Target: conserved DNA-binding protein YbaB from Streptosporangiales, possibly a single domain of it: MTSPTDPFSTGGDQHLGRLLKDFQREMEALDGLRDRIASVRGRGEAADGRVVVDVTQSGALAGITIDPRAMKLGSDRLAAAIMEAAGRAARDAEREAGDVVTPFLTGTPLDDGTGR

Starting antibody Fv, numbered sequentially along each chain: VH: EVKLHQSGAELVNPGASVKISCKAPGYIDTFPFVEWVKQRPGHGLEWIGEIDAIDGDTNYNEKFKDKATFTADTSSNTAYMQLSSLTSDDSAVYYCAKSNARYWGQGTTVTVSS VL: DIELTQSPSSMYASLGERVTITCKASQDINNFLNWFQQKPGKSPKTLIYHANRLQDGVPSRFSGSGSGQDYSLIISSLEFEDMGIYYCLQYFSDTPTFGGGTKLELK

Backbone model:
Amino acid sequence: MTSPTDPFSTGGDQHLGRLLKDFQREMEALDGLRDRIASVRGRGEAADGRVVVDVTQSGALAGITIDPRAMKLGSDRLAAAIMEAAGRAARDAEREAGDVVTPFLTGTPLDDGTGR
Amino acid sequence: EVKLHQSGAELVNPGASVKISCKAPGYIDTFPFVEWVKQRPGHGLEWIGEIDAIDGDTNYNEKFKDKATFTADTSSNTAYMQLSSLTSDDSAVYYCAKSNARYWGQGTTVTVSS
Amino acid sequence: DIELTQSPSSMYASLGERVTITCKASQDINNFLNWFQQKPGKSPKTLIYHANRLQDGVPSRFSGSGSGQDYSLIISSLEFEDMGIYYCLQYFSDTPTFGGGTKLELK
């Protein structure tokens, strides 16, 4: 005669195993979302496209392109153009990251280009 | 989207001058460069030069330095190109452009009669 | 002045075909090169800027590649609306110059 008070019956072990698998799947989905956010890039332009800045999701510089004719702006205007382009790039990266996150938060399946 | 609006077609006599306008609303104080390009029928494209509308600095292609004169009016977001001493070789479509010729006006046809 | 030589000067291609147009500069232009399309009676429309960057609103079937003196415009699958003349433009020097153009026609 088996006691109904056994907290570790065969049914309990199967339930715990499923909870651990479900948790692992959720952690893998969150890791996938994190990777997609980390791959986001932002781009901003200034000085009529003669200065272009690319940034990562965190705002770190990923690239700067300066048209040779932009050198005629002088150091002050060129520096201001770089700062303006960087600010625009950062705002662009925030928008792109939001586009990745919004479907996840609304329950919409995340079916984007991270898989190429 | 950058929209560039040029003045209408011109029919002019040899030796005269013509002034073409290019309006770039909402951009000129942030994106001050206006470039000018010549295209003749059956010929290639030629870059004429550019103006920095904020400080008035110009850069002319040496070929056009005695032909073209650029001005700009930031209060109206309008740049101008004046072509002087017109000859039949000046008959062409003239474009304004911005951002290293990424954005183009609709073109202005200049016809120099005999 | 930096000379740009486009090849071919004209070509015929079928719908769905992969099309490659080349632009060779007389010196290294360090990716300061744009590609644009012009249809008869229309102003130019930029497709690619800085050698390989897709202009906003341009279909992703257009791409650019190359470096140094040798650049290519690629149409991965030709569509009916892609007929026209294609030009390259260098802006590495103080005096930008244009290629002679490539006329693309459908078979």

All structures and outcomes here were computed predictions, and none was measured in a lab.

## Design 1

With heavy-chain Phe33 to Leu and light-chain Phe32 to Asp, the variant was predicted to bind far less tightly than the start. The heavy-chain ring had rested against target Asp48, Arg50 and Leu73, and the light-chain ring against target Thr65 through Pro68. No reliable pose emerged, perhaps because both rings were lost and an acid was placed near target Asp67.

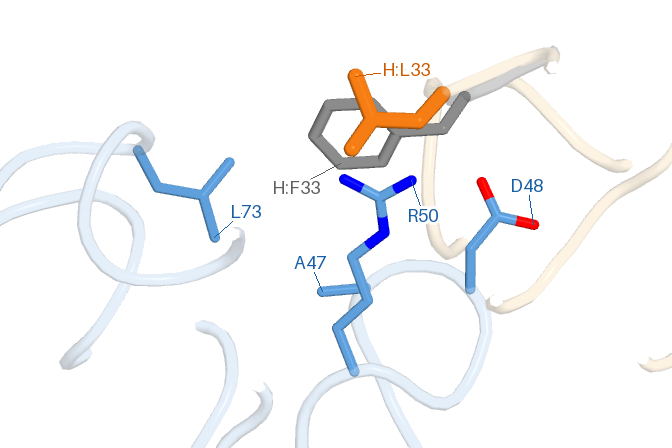
Heavy-chain Phe33 (gray) to Leu (orange), overlaid on the earlier pose, with target Asp48, Arg50 and Leu73 in blue. Throughout, dashed lines are the polar contacts of just the one model drawn; the discussion ignores those that don't recur across predictions.

## Design 2

After light-chain Tyr49 to Gln and Pro96 to Phe, predicted affinity fell sharply. The tyrosine had only grazed target Glu45, while the proline lay against target Arg69. A bulky ring may have crowded that arginine, but the modelled complex was too uncertain to tell.

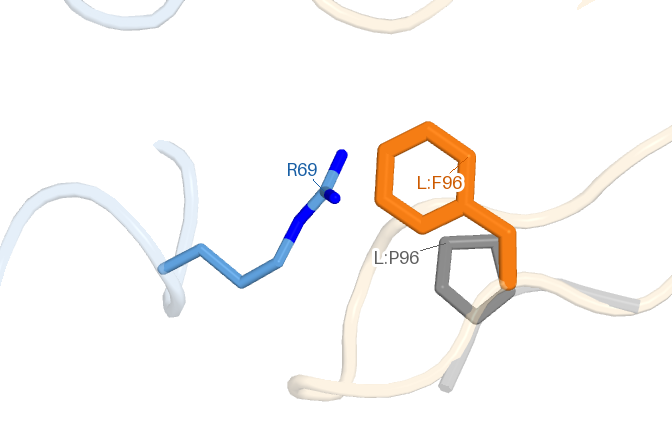
Light-chain Pro96 to Phe, overlaid on the earlier pose beside target Arg69.

## Design 3

The expected effect of heavy-chain Lys98 to Val with light-chain Tyr91 to Phe and Ser93 to Asp was strongly detrimental. These positions had met target Asp48, Asp67 and, faintly, Arg69, respectively. The variant could not be placed reliably, though valine could not have kept the lysine's salt bridge.

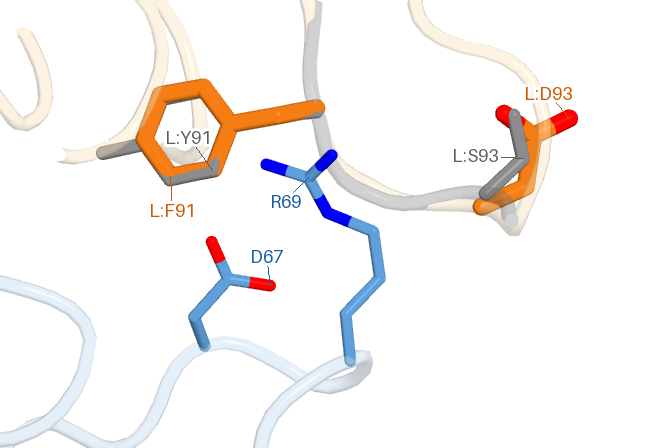
Light-chain Tyr91 to Phe and Ser93 to Asp, near target Asp67 and Arg69.

## Design 4

Following heavy-chain Thr30 to Pro and Asp55 to Glu with light-chain Arg53 to Lys, predicted binding was about the same, and the start was kept. The glutamate touched target Arg77 without the former salt bridge, the lysine stayed beside like-charged target Arg43, and the proline made only marginal contact. A new hydrogen bond from heavy-chain Asp29 to the target Asp48 backbone may have compensated.

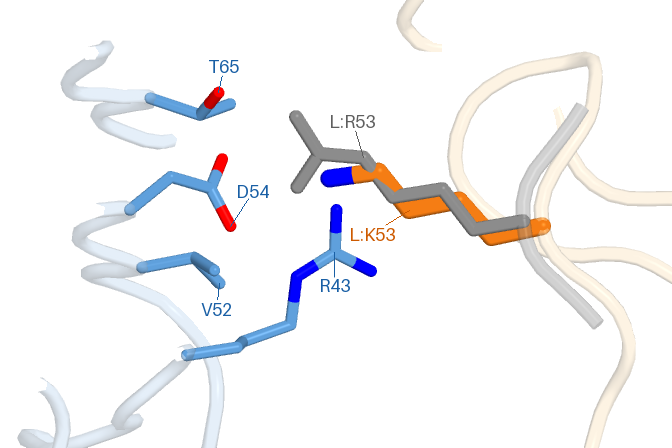
Light-chain Arg53 to Lys, near target Arg43 and Thr65.

## Design 5

The variant with heavy-chain Asp55 to Glu and light-chain Phe32 to Val was predicted to bind less tightly than the start. Its pose was uncertain. Since design 4 had tolerated the glutamate, the likelier cause was losing the ring that covered target Thr65 through Pro68.

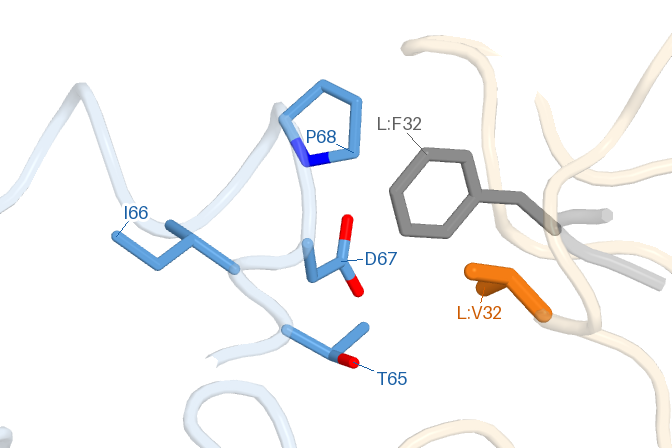
Light-chain Phe32 to Val, beside target Thr65 through Pro68.

## Design 6

After heavy-chain Lys98 to His and Asn100 to Gln with light-chain Phe92 to Val, computed affinity dropped steeply. The lysine had paired with target Asp48, the asparagine had hydrogen-bonded to target Asp67 and Arg69, and the phenylalanine had brushed target Pro68. No dependable pose resulted, but a mostly neutral histidine and a longer amide plausibly disrupted this polar network.

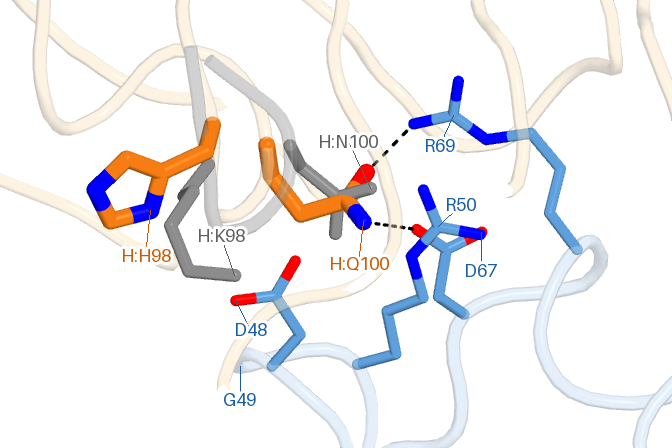
Heavy-chain Asn100 to Gln and Lys98 to His, near target Asp48, Asp67 and Arg69.

## Design 7

Heavy-chain Ser99 to Glu with light-chain Tyr49 to Trp and Phe92 to Pro was expected to harm affinity greatly. The serine had hydrogen-bonded to both the backbone and side chain of target Asp48, whereas the other two were peripheral. Repulsion between the acids was plausible, though the new contacts were unresolved.

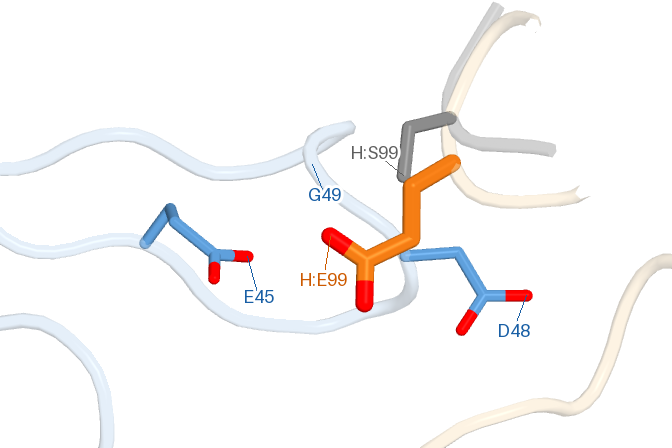
Heavy-chain Ser99 to Glu, near target Glu45, Asp48 and Gly49.

## Design 8

Following heavy-chain Glu35 to His and light-chain Asp94 to Leu, predicted binding was far worse, with no trustworthy pose. Both acids had faced target Arg69, the first in a salt bridge and the second only loosely. Removing them probably left its positive charge poorly balanced.

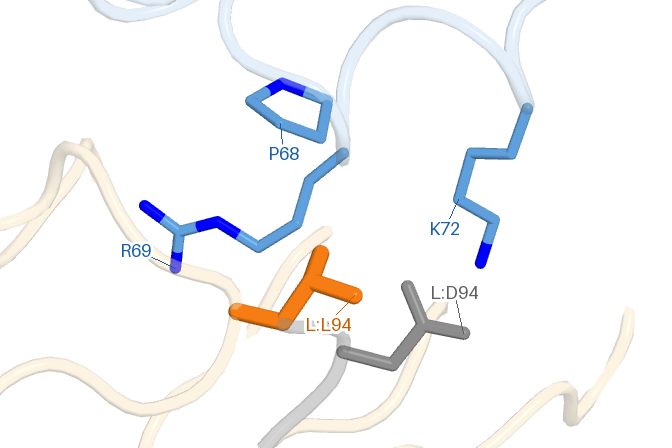
Light-chain Asp94 to Leu, near target Pro68, Arg69 and Lys72.

## Design 9

With heavy-chain Thr30 to Ser and Lys98 to Phe, the variant was predicted to bind less tightly than the start. Its placement was unclear. The threonine had merely skimmed target Glu84 and Arg88, so losing the lysine's salt bridge to target Asp48 seemed the likelier cost.

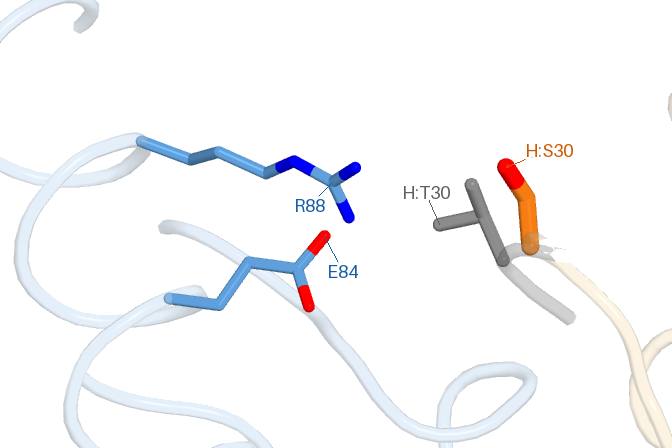
Heavy-chain Thr30 to Ser, near target Glu84 and Arg88.

## Design 10

After heavy-chain Asp52 to Gly and Ser99 to Thr, predicted affinity was roughly maintained, and neither mutation was kept. Threonine retained a hydroxyl and hydrogen bonding to target Asp48. Glycine gave up a salt bridge to target Arg77, perhaps tolerable because heavy-chain Asp55 supplied another.

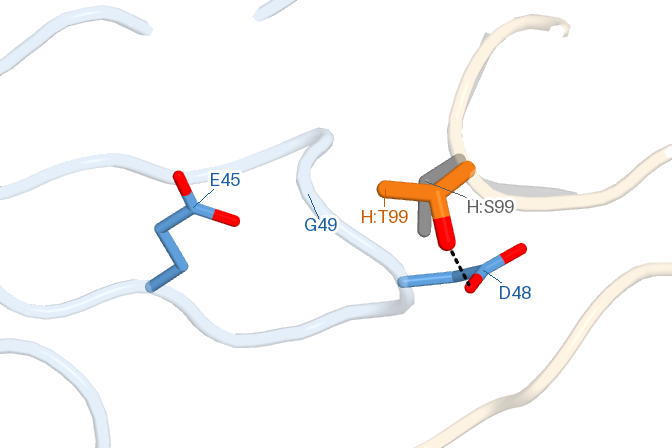
Heavy-chain Ser99 to Thr, near target Glu45, Asp48 and Gly49.

## Design 11

The expected effect of heavy-chain Pro32 to Leu and Ile54 to Pro with light-chain Phe92 to Tyr was beneficial, making this the best design so far. All three old residues had made only glancing contacts. The leucine now settled against target Ala47 and the tyrosine against target Pro68, while the new proline had no stable contact.

Heavy-chain Asp29 also gained a salt bridge to target Arg88, and heavy-chain Tyr27 a hydrogen bond to target Asp48, although heavy-chain Phe31 and Phe33 stopped packing there. The gains may have outweighed the losses, but no single mutation could be credited.

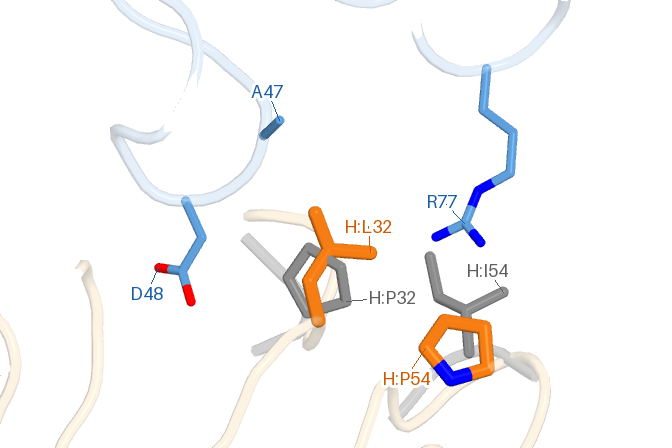
Heavy-chain Pro32 to Leu and Ile54 to Pro, near target Ala47, Asp48 and Arg77.

## Design 12

Following heavy-chain Ala101 to Phe and light-chain Arg53 to Leu, the target was predicted to be bound better than by design 11, and both were carried forward. The phenylalanine just reached target Arg69, where alanine had made no steady contact, and the leucine removed a positive charge beside target Arg43. Heavy-chain Glu35 gained a salt bridge to target Arg50 as heavy-chain Asn100 lost a hydrogen bond to it. Better charge matching may have helped.

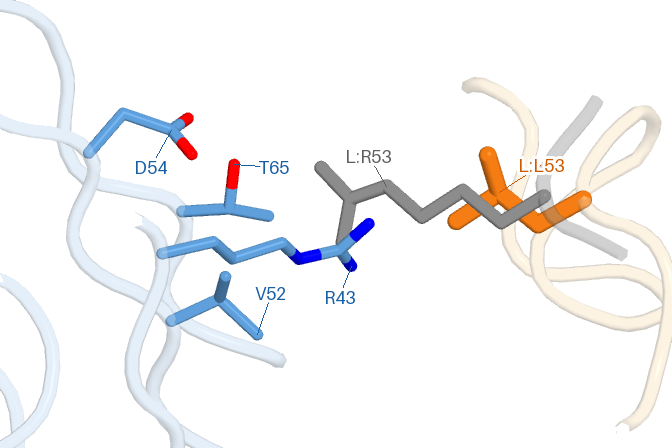
Light-chain Arg53 to Leu, near target Arg43 and Thr65.

## Design 13

The variant with heavy-chain Lys98 to Asn and Ser99 to Arg plus light-chain Pro96 to Tyr was predicted to bind far less tightly than design 12. It replaced two polar partners of target Asp48 and added bulk near target Arg69. Either could explain why no convincing pose was found.

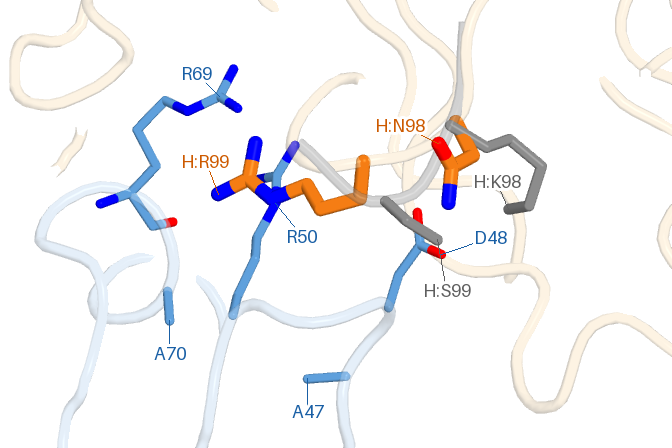
Heavy-chain Ser99 to Arg and Lys98 to Asn, overlaid on the earlier pose near target Asp48, Arg50 and Arg69.

## Design 14

After heavy-chain Pro54 to Ile and Asp55 to Asn with light-chain Leu53 to Lys, computed affinity held about level, and design 12 was kept. The isoleucine and asparagine only grazed target Arg77, leaving it one salt bridge short, and the lysine restored a like charge beside target Arg43. These positions therefore seemed fairly forgiving.

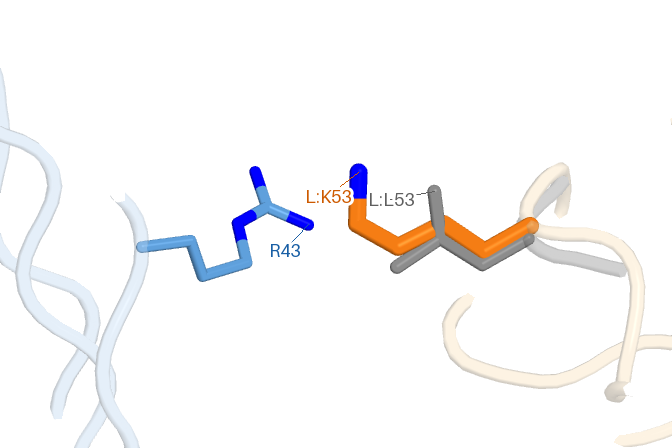
Light-chain Leu53 to Lys, beside target Arg43.

## Design 15

Heavy-chain Phe33 to Val and Asp55 to Tyr with light-chain Tyr49 to Pro had a strongly detrimental predicted effect. Valine still met target Arg50 but no longer Leu73, and the new tyrosine traded a salt bridge for packing against target Arg77. The proline lost a faint contact with target Glu45 and may have strained the framework.

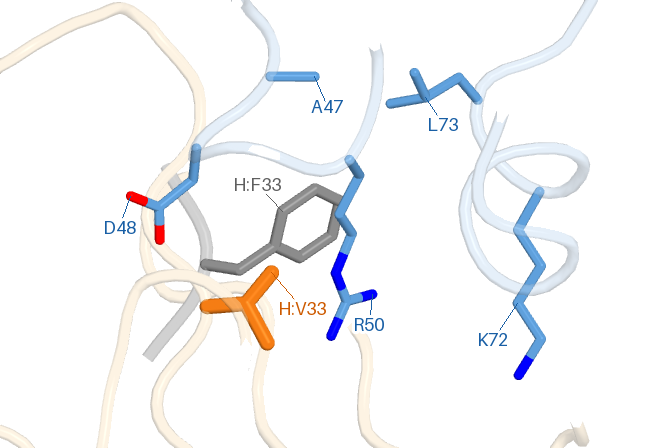
Heavy-chain Phe33 to Val, near target Asp48, Arg50 and Leu73.

## Design 16

Following heavy-chain Asp29 to Asn, Asp52 to Gly and Phe101 to Tyr, predicted binding was far worse than for design 12. Salt bridges to target Arg88 and Arg77 disappeared, while the ring still brushed target Arg69. Design 10 had tolerated the glycine, so losing both acids together may have been too much.

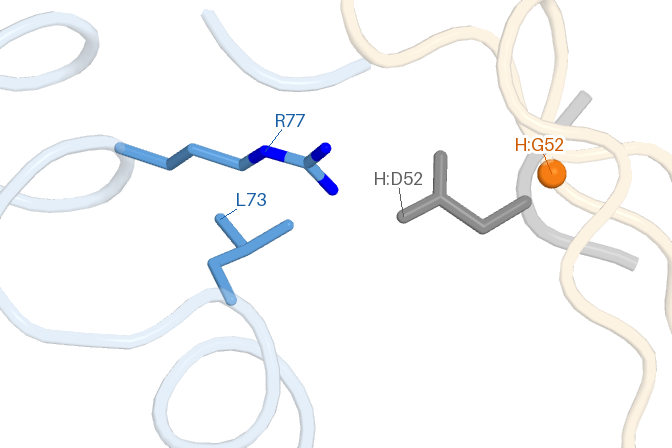
Heavy-chain Asp52 to Gly, near target Leu73 and Arg77.

## Design 17

With heavy-chain Ser99 to Ala and light-chain Tyr49 to Leu and Tyr91 to Asp, the variant was predicted to bind less tightly than the best design so far. Alanine touched target Asp48 without the serine's hydrogen bonds, and the aspartate put a like charge beside target Asp67. Both plausibly mattered more than the leucine's loss of a marginal contact with target Glu45.

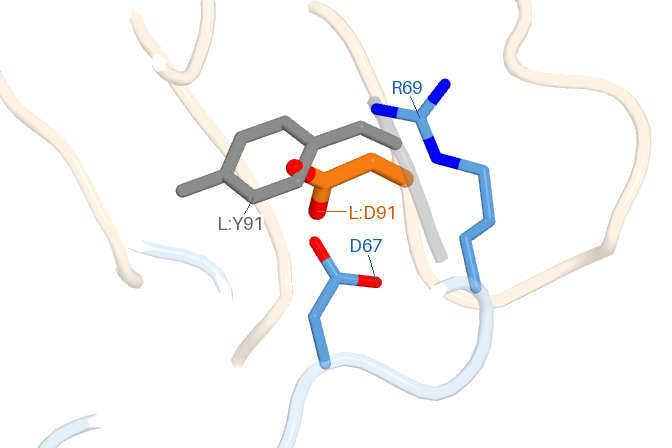
Light-chain Tyr91 to Asp, near target Asp67 and Arg69.

## Design 18

After heavy-chain Tyr27 to Trp with light-chain Tyr49 to Trp and Tyr92 to Val, modelled affinity decreased relative to design 12. The heavy-chain ring still only skimmed target Asp48, and the light-chain tryptophan gained contact with target Val52. Valine largely gave up the packing against target Pro68, and heavy-chain Asp29 came near like-charged target Glu84, either of which may have hurt.

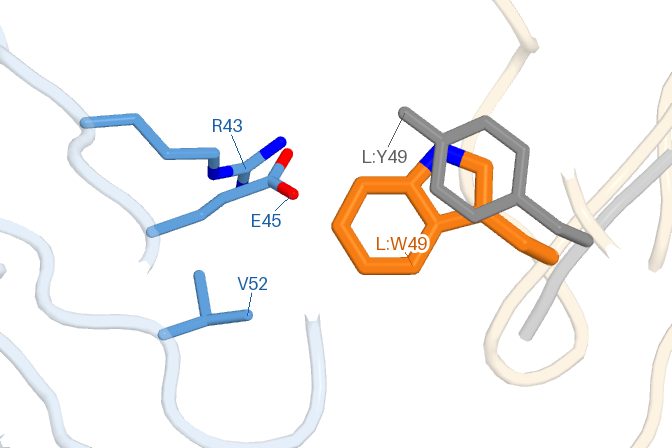
Light-chain Tyr49 to Trp, near target Arg43, Glu45 and Val52.

## Overall best design

Design 12 was the best overall, combining heavy-chain Pro32 to Leu, Ile54 to Pro and Ala101 to Phe with light-chain Arg53 to Leu and Phe92 to Tyr. It was predicted to bind far better than the start, with moderate confidence in its interface.

Final sequence: VH: EVKLHQSGAELVNPGASVKISCKAPGYIDTFLFVEWVKQRPGHGLEWIGEIDAPDGDTNYNEKFKDKATFTADTSSNTAYMQLSSLTSDDSAVYYCAKSNFRYWGQGTTVTVSS VL: DIELTQSPSSMYASLGERVTITCKASQDINNFLNWFQQKPGKSPKTLIYHANLLQDGVPSRFSGSGSGQDYSLIISSLEFEDMGIYYCLQYYSDTPTFGGGTKLELK

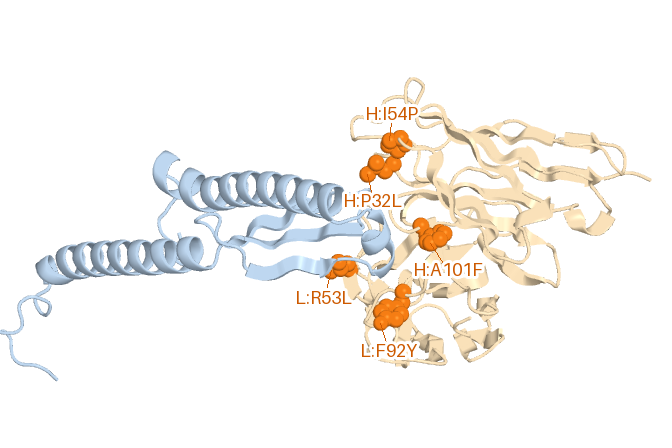
The final complex, with the target pale blue, the binder pale orange and side chains that differ from the start as orange spheres.

## What the predictions favored

The predictions favored acids facing the target's arginines: heavy-chain Glu35 and Glu50 at Arg50 and Arg69, heavy-chain Asp29 at Arg88, and at least one of heavy-chain Asp52 and Asp55 at Arg77. Target Asp48 was best served by heavy-chain Lys98 with a small hydroxyl side chain, Ser or Thr, at position 99. Heavy-chain Asn100 bonded to target Asp67 and Arg69, and heavy-chain Arg102, never varied, paired with target Glu45.

For packing, the favored designs had aromatic rings at heavy-chain 33 against target Arg50 and Leu73 and at light-chain 32 and 92 around target Pro68, plus heavy-chain Leu32 against target Ala47.

Because mutations always came in groups, the cautions were inferences. The predictions disfavored shrinking those rings, replacing heavy-chain Lys98, adding acids beside target Asp48 or Asp67, stripping acids from around target Arg69, and putting a bulky ring at light-chain 96.